Reading a Binding Site Through Mutations: A Nanobody on an Acidic, Strand-Rich Surface

The target is a putative phage protein from Xenorhabdus bovienii, possibly one domain of it. The binder is a nanobody, a single antibody domain that meets its target mainly through three loops, the CDRs. Every structure and every binding outcome below is a computed prediction; nothing here has been measured.

The site poses a mixed chemical problem. Target strands present nonpolar side chains such as V39, V41, L42, V48 and F55, along with backbone groups that can hydrogen-bond. Around them lie acidic residues, including D40, D44, E61 and E62, and the basic R36. A binder must cover the greasy parts, satisfy the polar backbone and cope with the charges, all at once.

Target sequence: MKSLTLTIQKIIDIAKFAGLHIENQEIDTNAEFIIRKDVDVLQDDGSVYTGLVVFDAEYPEEGAMPIE

Starting binder sequence: QVQLQESGGGLVQAGGSLRLSCAASGRTSSIKGMGWFRKAPGKEREFVAAIIWSGSSPYYADSVKGRFAFSRDNAKNTVYLQMNSLKPEDTAVYYCVADTSSNMVLTLADFLQYWGQGTQVTVSS

Both chains are numbered sequentially from their first residue, so the nanobody numbers do not follow an antibody scheme. In the starting model, CDR3 does most of the work. Binder residues M104 and L106 make backbone-to-backbone hydrogen bonds with target L42 and D40, the T107 side chain bonds to the backbone of D40, and L108 and F111 cover nonpolar surface. CDR2 adds I52, S54 and Y59 around L42, D44 and V48. The starting design is the first baseline, and each trial is compared with the baseline of its moment.

Trial 1. The F111M variant is predicted to bind the target better, so M111 enters the baseline. Position 111 is in CDR3, where the original phenylalanine rests against target residues F55, P60, G63 and A64. Methionine touches the same four, so the contacts do not explain the gain. Perhaps its slimmer, more flexible side chain fits this pocket more easily than a rigid ring.

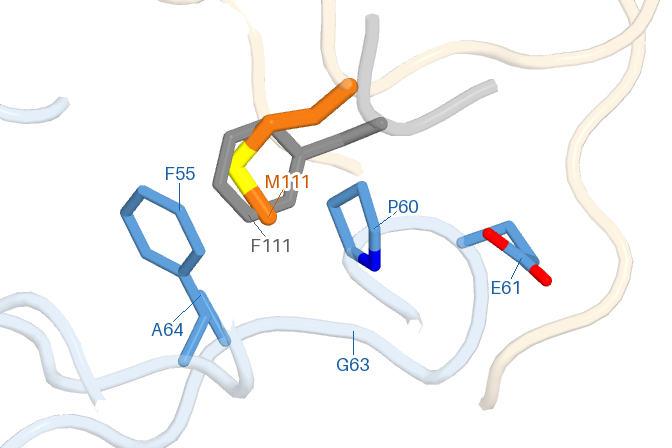
Close-up of F111M, with the old side chain in gray, the new one in orange and target residues F55, P60, E61, G63 and A64 in blue. Each close-up shows one of several predicted models, with close polar atoms joined by dashes; the text counts only contacts that most of the models share.

Trial 2. T107L may render the binder far less potent at binding the target, according to the prediction, and the baseline stays as it is. In CDR3, the T107 side chain hydrogen-bonds to the backbone of target D40 and also lies against that residue. The model cannot place L107 reliably. Leucine has no polar group with which to replace the hydrogen bond, which probably contributes to the loss.

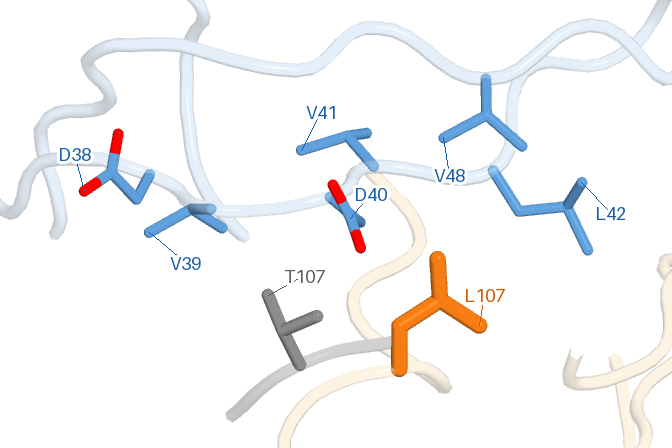
Close-up of T107L beside target residues D38, V39, D40, V41, L42 and V48.

Trial 3. Predicted outcome of I52W with Y59R: the pair strongly destabilizes the complex with the target, and the baseline is kept. Both positions are in CDR2. I52 contacts target L42, while Y59 covers L42 and V48. Neither new side chain has a dependable modelled position. Tryptophan is much bulkier than isoleucine, and arginine brings charge to a largely nonpolar spot; either could hurt, and the trial cannot separate them.

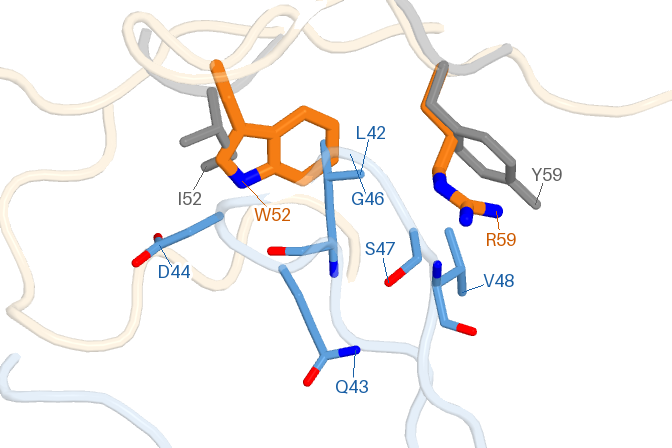
Close-up of I52W and Y59R, laid onto the earlier design's pose, with target residues L42, Q43, D44, G46, S47 and V48.

Trial 4. The T107K variant is predicted to bind the target far worse, so threonine stays in the baseline. The residue at stake is again the one whose side chain bonds to the backbone of target D40. A lysine near an aspartate might look attractive on charge alone, yet the model finds no trustworthy placement for K107. Its long chain is probably a poor substitute for threonine's compact hydroxyl group.

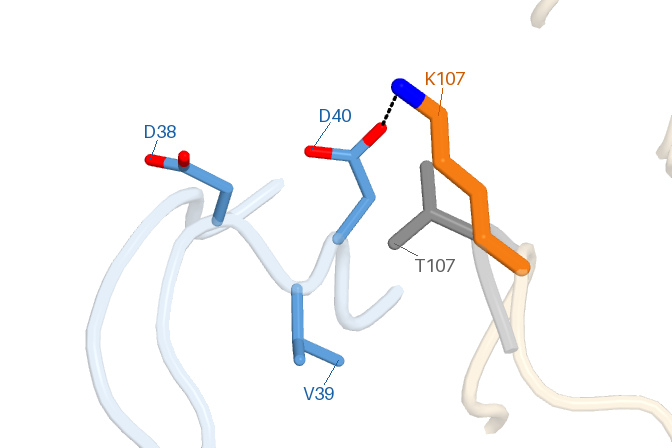
Close-up of T107K beside target residues D38, V39 and D40.

Trial 5. S54L may render the binder about equally potent at binding the target, by prediction, and the baseline is unchanged. The S54 side chain, in CDR2, hydrogen-bonds to the backbone of target D44. Leucine cannot do this and only grazes D44. Since the predicted binding hardly moves, that hydrogen bond seems to contribute little overall, or its loss is offset elsewhere.

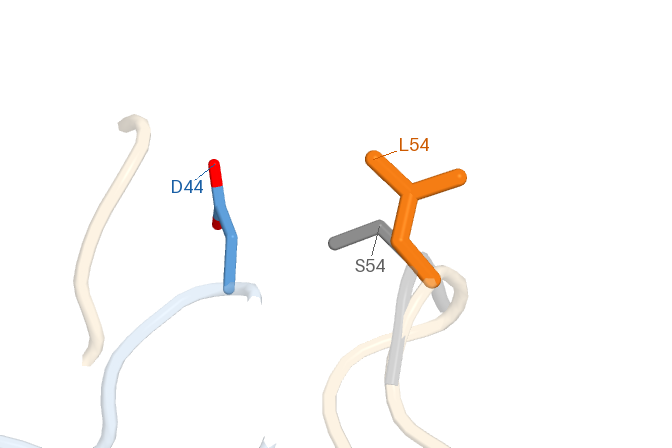
Close-up of S54L beside target residue D44.

Trial 6. Predicted outcome of L108Q with M111F: the pair destabilizes the complex with the target, and neither mutation is carried forward. Both lie in CDR3. L108 rests on target R36 and V39; M111 sits against F55, P60, G63 and A64. The second mutation restores the starting phenylalanine, and the first swaps a nonpolar side chain for a polar one. Neither new residue is placed with certainty, and the loss cannot be divided between them.

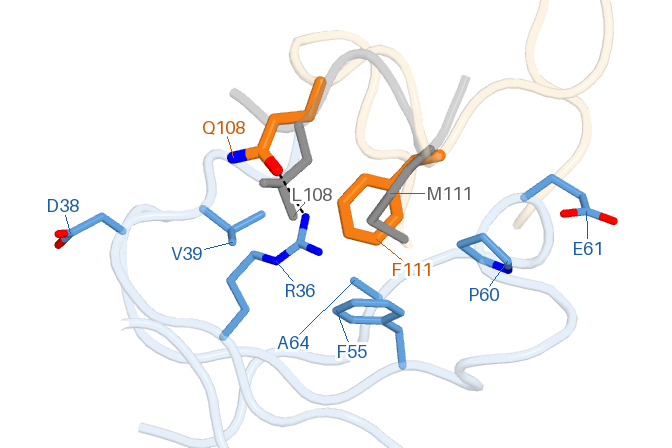
Close-up of L108Q and M111F beside target residues R36, D38, V39, F55, P60, E61 and A64.

Trial 7. The N103R variant is predicted to bind the target about as well as the baseline, which therefore keeps asparagine. N103, in CDR3, contacts target V41. The arginine holds that contact and reaches P66 too. The additional contact brings no clear predicted benefit, perhaps because a charged side chain gains little from nonpolar neighbors.

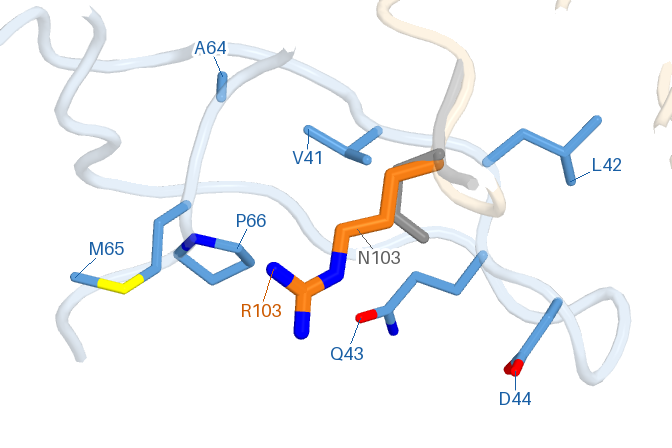
Close-up of N103R beside target residues V41, L42, Q43, D44, A64, M65 and P66.

Trial 8. L106F together with L108I may render the binder far less potent at binding the target, the prediction says, and the baseline stands. L106 is central to CDR3: its backbone bonds to the backbone of target D40, and its side chain covers D40 and L42. L108 lies on R36 and V39. The model settles neither replacement. Both new residues are still nonpolar, so a change of shape is a likelier culprit than polarity, but which mutation matters more is unknown.

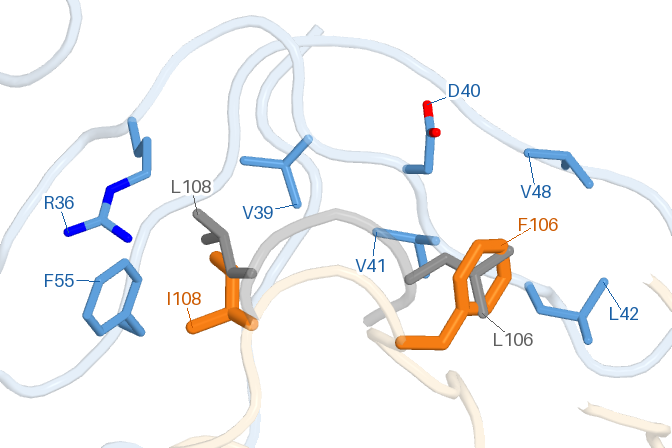
Close-up of L106F and L108I beside target residues R36, V39, D40, V41, L42, V48 and F55.

Trial 9. Predicted outcome of V105R: it strongly destabilizes the complex with the target, and valine remains in the baseline. V105 makes only light contact with target V39, D40, V41 and A64, so its contacts alone would not suggest so large an effect. The modelled position of R105 is unreliable. A long, charged side chain is probably hard to accommodate where a small nonpolar one sits among mostly nonpolar neighbors.

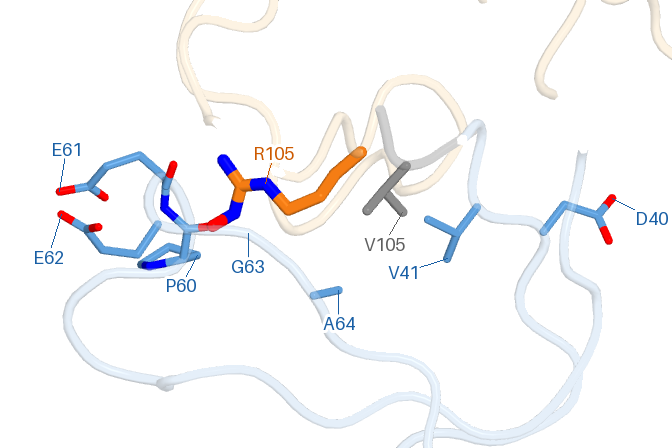
Close-up of V105R beside target residues D40, V41, P60, E61, E62, G63 and A64.

Trial 10. The S101Y variant is predicted to bind the target about as well as the baseline, which is left alone. S101, near the start of CDR3, lightly touches target E61, E62 and G63. Tyrosine makes fuller contact with the two glutamates. More contact does not translate into better predicted binding here, possibly because an aromatic ring gains little from acidic side chains.

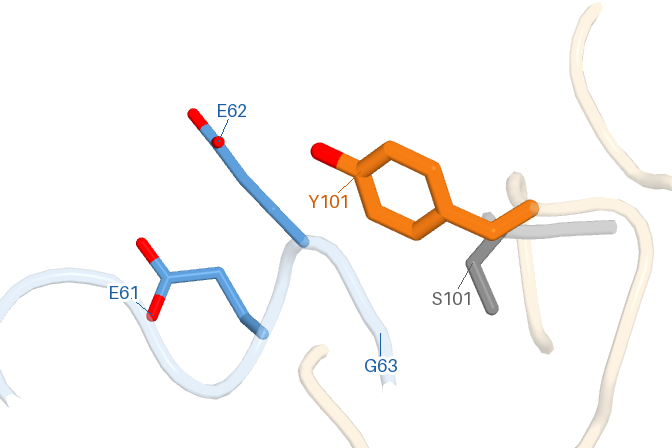
Close-up of S101Y beside target residues E61, E62 and G63.

Trial 11. N103S may render the binder about equally potent at binding the target, on the model's estimate, so N103 is retained. Where asparagine lies on target V41, the shorter serine has only faint contact with V41, L42, Q43 and A64. Serine and arginine differ greatly in size, yet neither shifts the prediction much in this baseline, which suggests that the position is tolerant here.

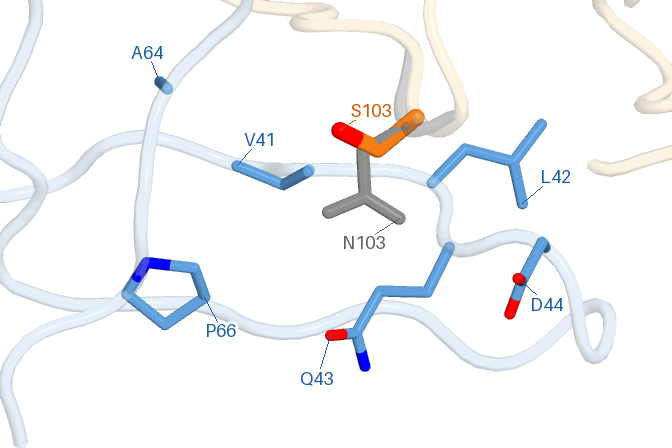
Close-up of N103S beside target residues V41, L42, Q43, D44, A64 and P66.

Trial 12. Predicted outcome of M104R: it destabilizes the complex with the target, and methionine stays. The listed contact of M104, in CDR3, is a hydrogen bond between its backbone and that of target L42. That bond does not depend directly on the side chain, so the contacts leave the loss unexplained. R104 has no dependable placement; its charge may simply suit this spot less than methionine's nonpolar chain.

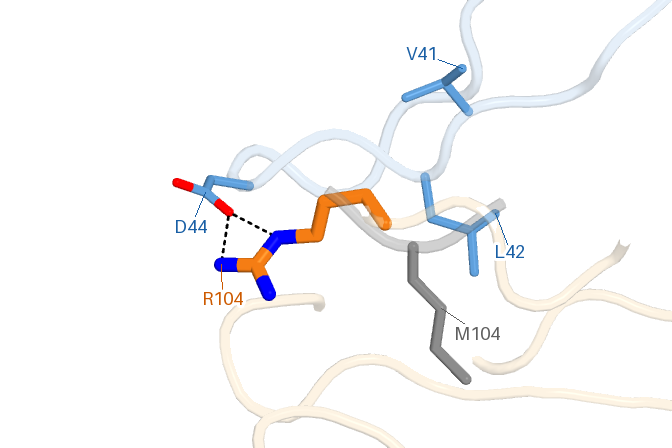
Close-up of M104R beside target residues V41, L42 and D44.

Trial 13. The T107V variant is predicted to bind the target far worse, and the baseline keeps T107. This is an informative comparison, because valine is close to threonine in size and shape but lacks the hydroxyl group. V107 cannot make the side-chain hydrogen bond to the backbone of target D40, and the model does not fix its position. The result supports the inference that the hydroxyl matters here, beyond filling space.

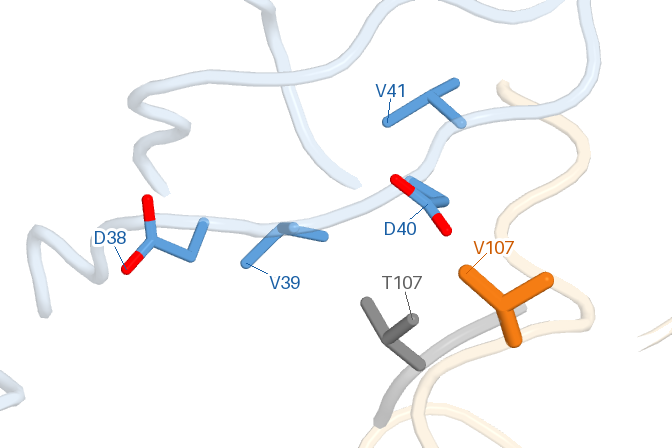
Close-up of T107V beside target residues D38, V39, D40 and V41.

Trial 14. L106G may render the binder far less potent at binding the target, as modelled, and leucine is kept. Glycine removes the whole side chain that covers target D40 and L42. It could in principle still offer its backbone to D40, but the model has no firm position for it. Losing nonpolar cover, perhaps along with a more flexible loop, is a reasonable explanation.

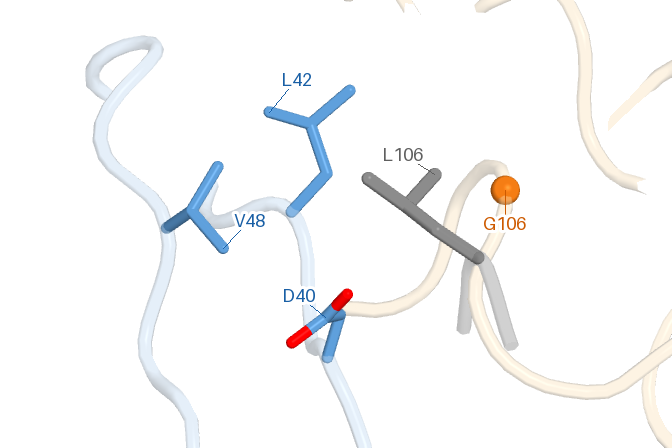
Close-up of L106G beside target residues D40, L42 and V48.

Trial 15. Predicted outcome of M104H: it destabilizes the complex with the target, so M104 is still in the baseline. The backbone bond to target L42 is again the only listed contact at stake, and H104 is not placed reliably. Histidine is shorter than arginine but also polar, so both results fit the idea that this position prefers a nonpolar side chain.

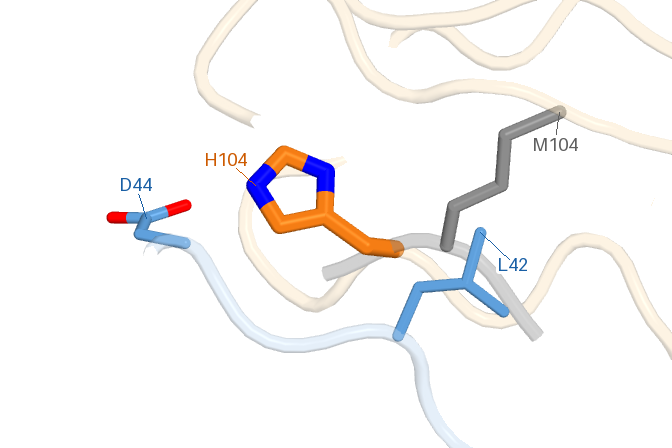
Close-up of M104H beside target residues L42 and D44.

Trial 16. The L108Y variant is predicted to bind the target better, and Y108 joins M111 in the baseline. Tyrosine keeps leucine's contacts with target R36 and V39. Nearby, binder D110 gains a salt bridge with R36, and V105 and T107 now lie against V39; T107 loses its side contact with D40, and M111 its contact with G63. The larger aromatic surface and the new pairing of opposite charges may both help.

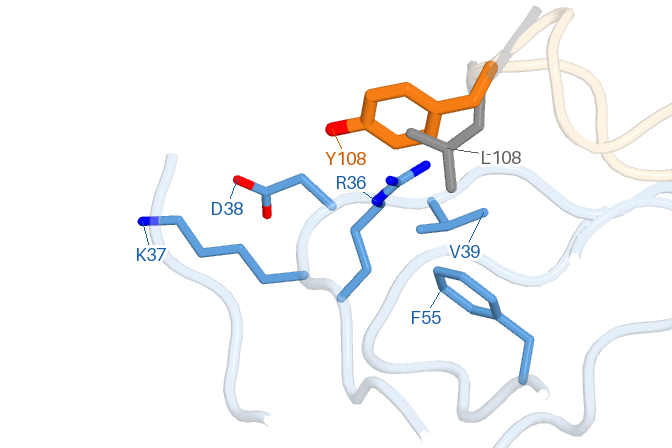
Close-up of L108Y beside target residues R36, K37, D38, V39 and F55.

Trial 17. I52R together with S101T may render the binder more potent at binding the target, by prediction, and both enter the baseline. I52 contacts target L42 and D44; R52 contacts both, adds Q43 and forms a salt bridge with D44. T101 only brushes D44, E62 and G63. Elsewhere, S102 gains hydrogen bonds to D44, including one between backbones, and the N103 side chain bonds to the backbone of A64, while S54 loses its bond to D44. Opposite charges plausibly favor R52, but the pair was not separated.

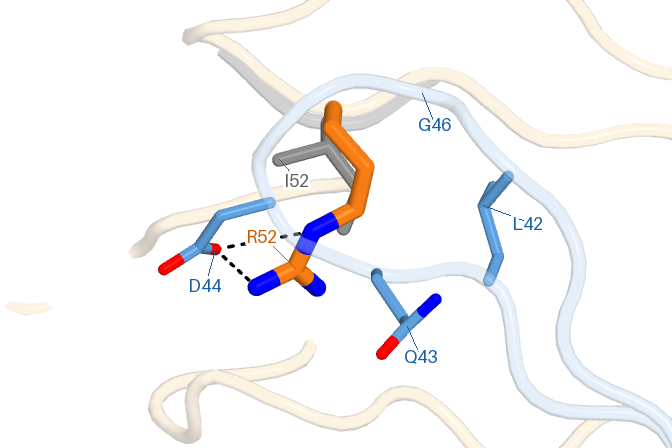
Close-up of I52R beside target residues L42, Q43, D44 and G46.

Trial 18. Predicted outcome of Q113A: it stabilizes the complex with the target, and A113 is carried forward. Q113, near the end of CDR3, lies against target E61, and the much smaller alanine still does. The contacts therefore do not explain the improvement. One possibility is that a short side chain avoids the cost of holding a longer, polar one in place.

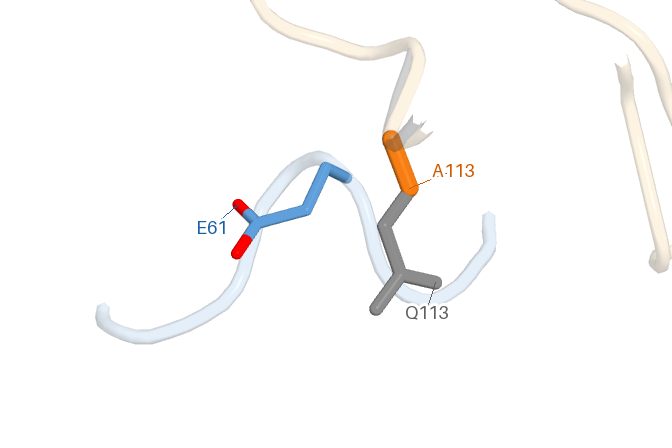
Close-up of Q113A beside target residue E61.

Trial 19. The N103R variant, now tested in the newer baseline, is predicted to bind the target worse, so N103 remains. Asparagine here contacts target V41 and P66, and its side chain bonds to the backbone of A64. Arginine keeps the two contacts but loses that bond. S54 regains its bond to the backbone of D44, while S102 loses one of its bonds to D44. The same mutation was nearly neutral in Trial 7, when N103 had no such bond to lose, which may account for the difference.

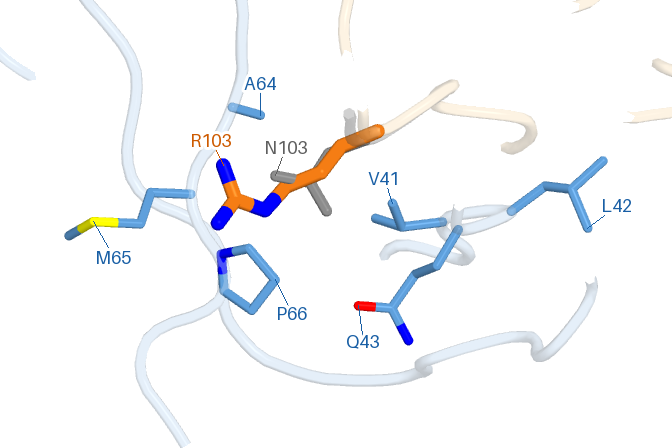
Close-up of N103R beside target residues V41, L42, Q43, A64, M65 and P66.

The best design overall is thus the baseline left by Trial 18, carrying I52R, S101T, L108Y, F111M and Q113A. It is predicted to bind far better than the starting design.

Final binder sequence: QVQLQESGGGLVQAGGSLRLSCAASGRTSSIKGMGWFRKAPGKEREFVAAIRWSGSSPYYADSVKGRFAFSRDNAKNTVYLQMNSLKPEDTAVYYCVADTTSNMVLTYADMLAYWGQGTQVTVSS

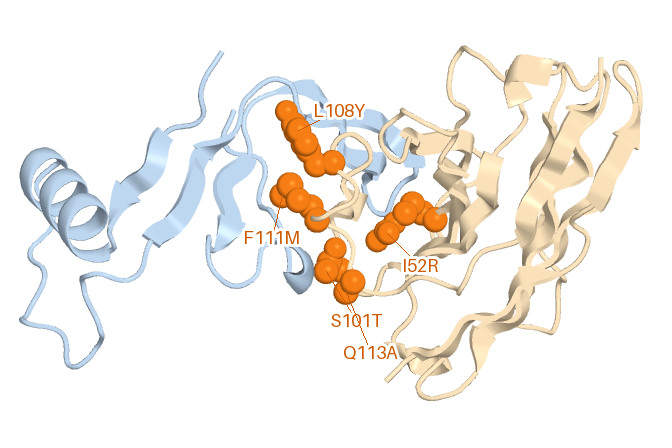
The whole final complex, with the target in pale blue, the binder in pale orange and the side chains that differ from the start as orange spheres.

What does this target want from a binder? The predictions favor a CDR3 that lies along the target's strands and keeps its central residues. Position 107 calls for threonine: leucine, lysine and valine are all predicted to be far worse, which points to a compact side chain with a hydroxyl group for the backbone of D40. Position 106 needs a real side chain, since glycine is far worse, and leucine is the safe choice; phenylalanine failed only alongside L108I, so its own effect is unknown. Position 105 favors small, nonpolar valine over arginine, and position 104 favors methionine over arginine or histidine.

At the edges, the predictions favor tyrosine at 108, over R36 and V39, methionine at 111, near F55 and P60, and alanine at 113, beside E61. At position 103, asparagine is a sound choice once it bonds to the backbone of A64; arginine then costs binding, although serine and arginine were both nearly neutral earlier.

In CDR2, arginine at 52 is a promising partner for acidic D44, though its benefit was seen only together with S101T. Y59 covers L42 and V48 and is best kept, with the caution that Y59R was tested only alongside I52W. Positions 54 and 101 look tolerant, as S54L and S101Y changed little. The broad lesson is to avoid charge or bulk in the middle of CDR3, to place positive charge where an acidic partner can meet it, and not to assume that more contact means better binding.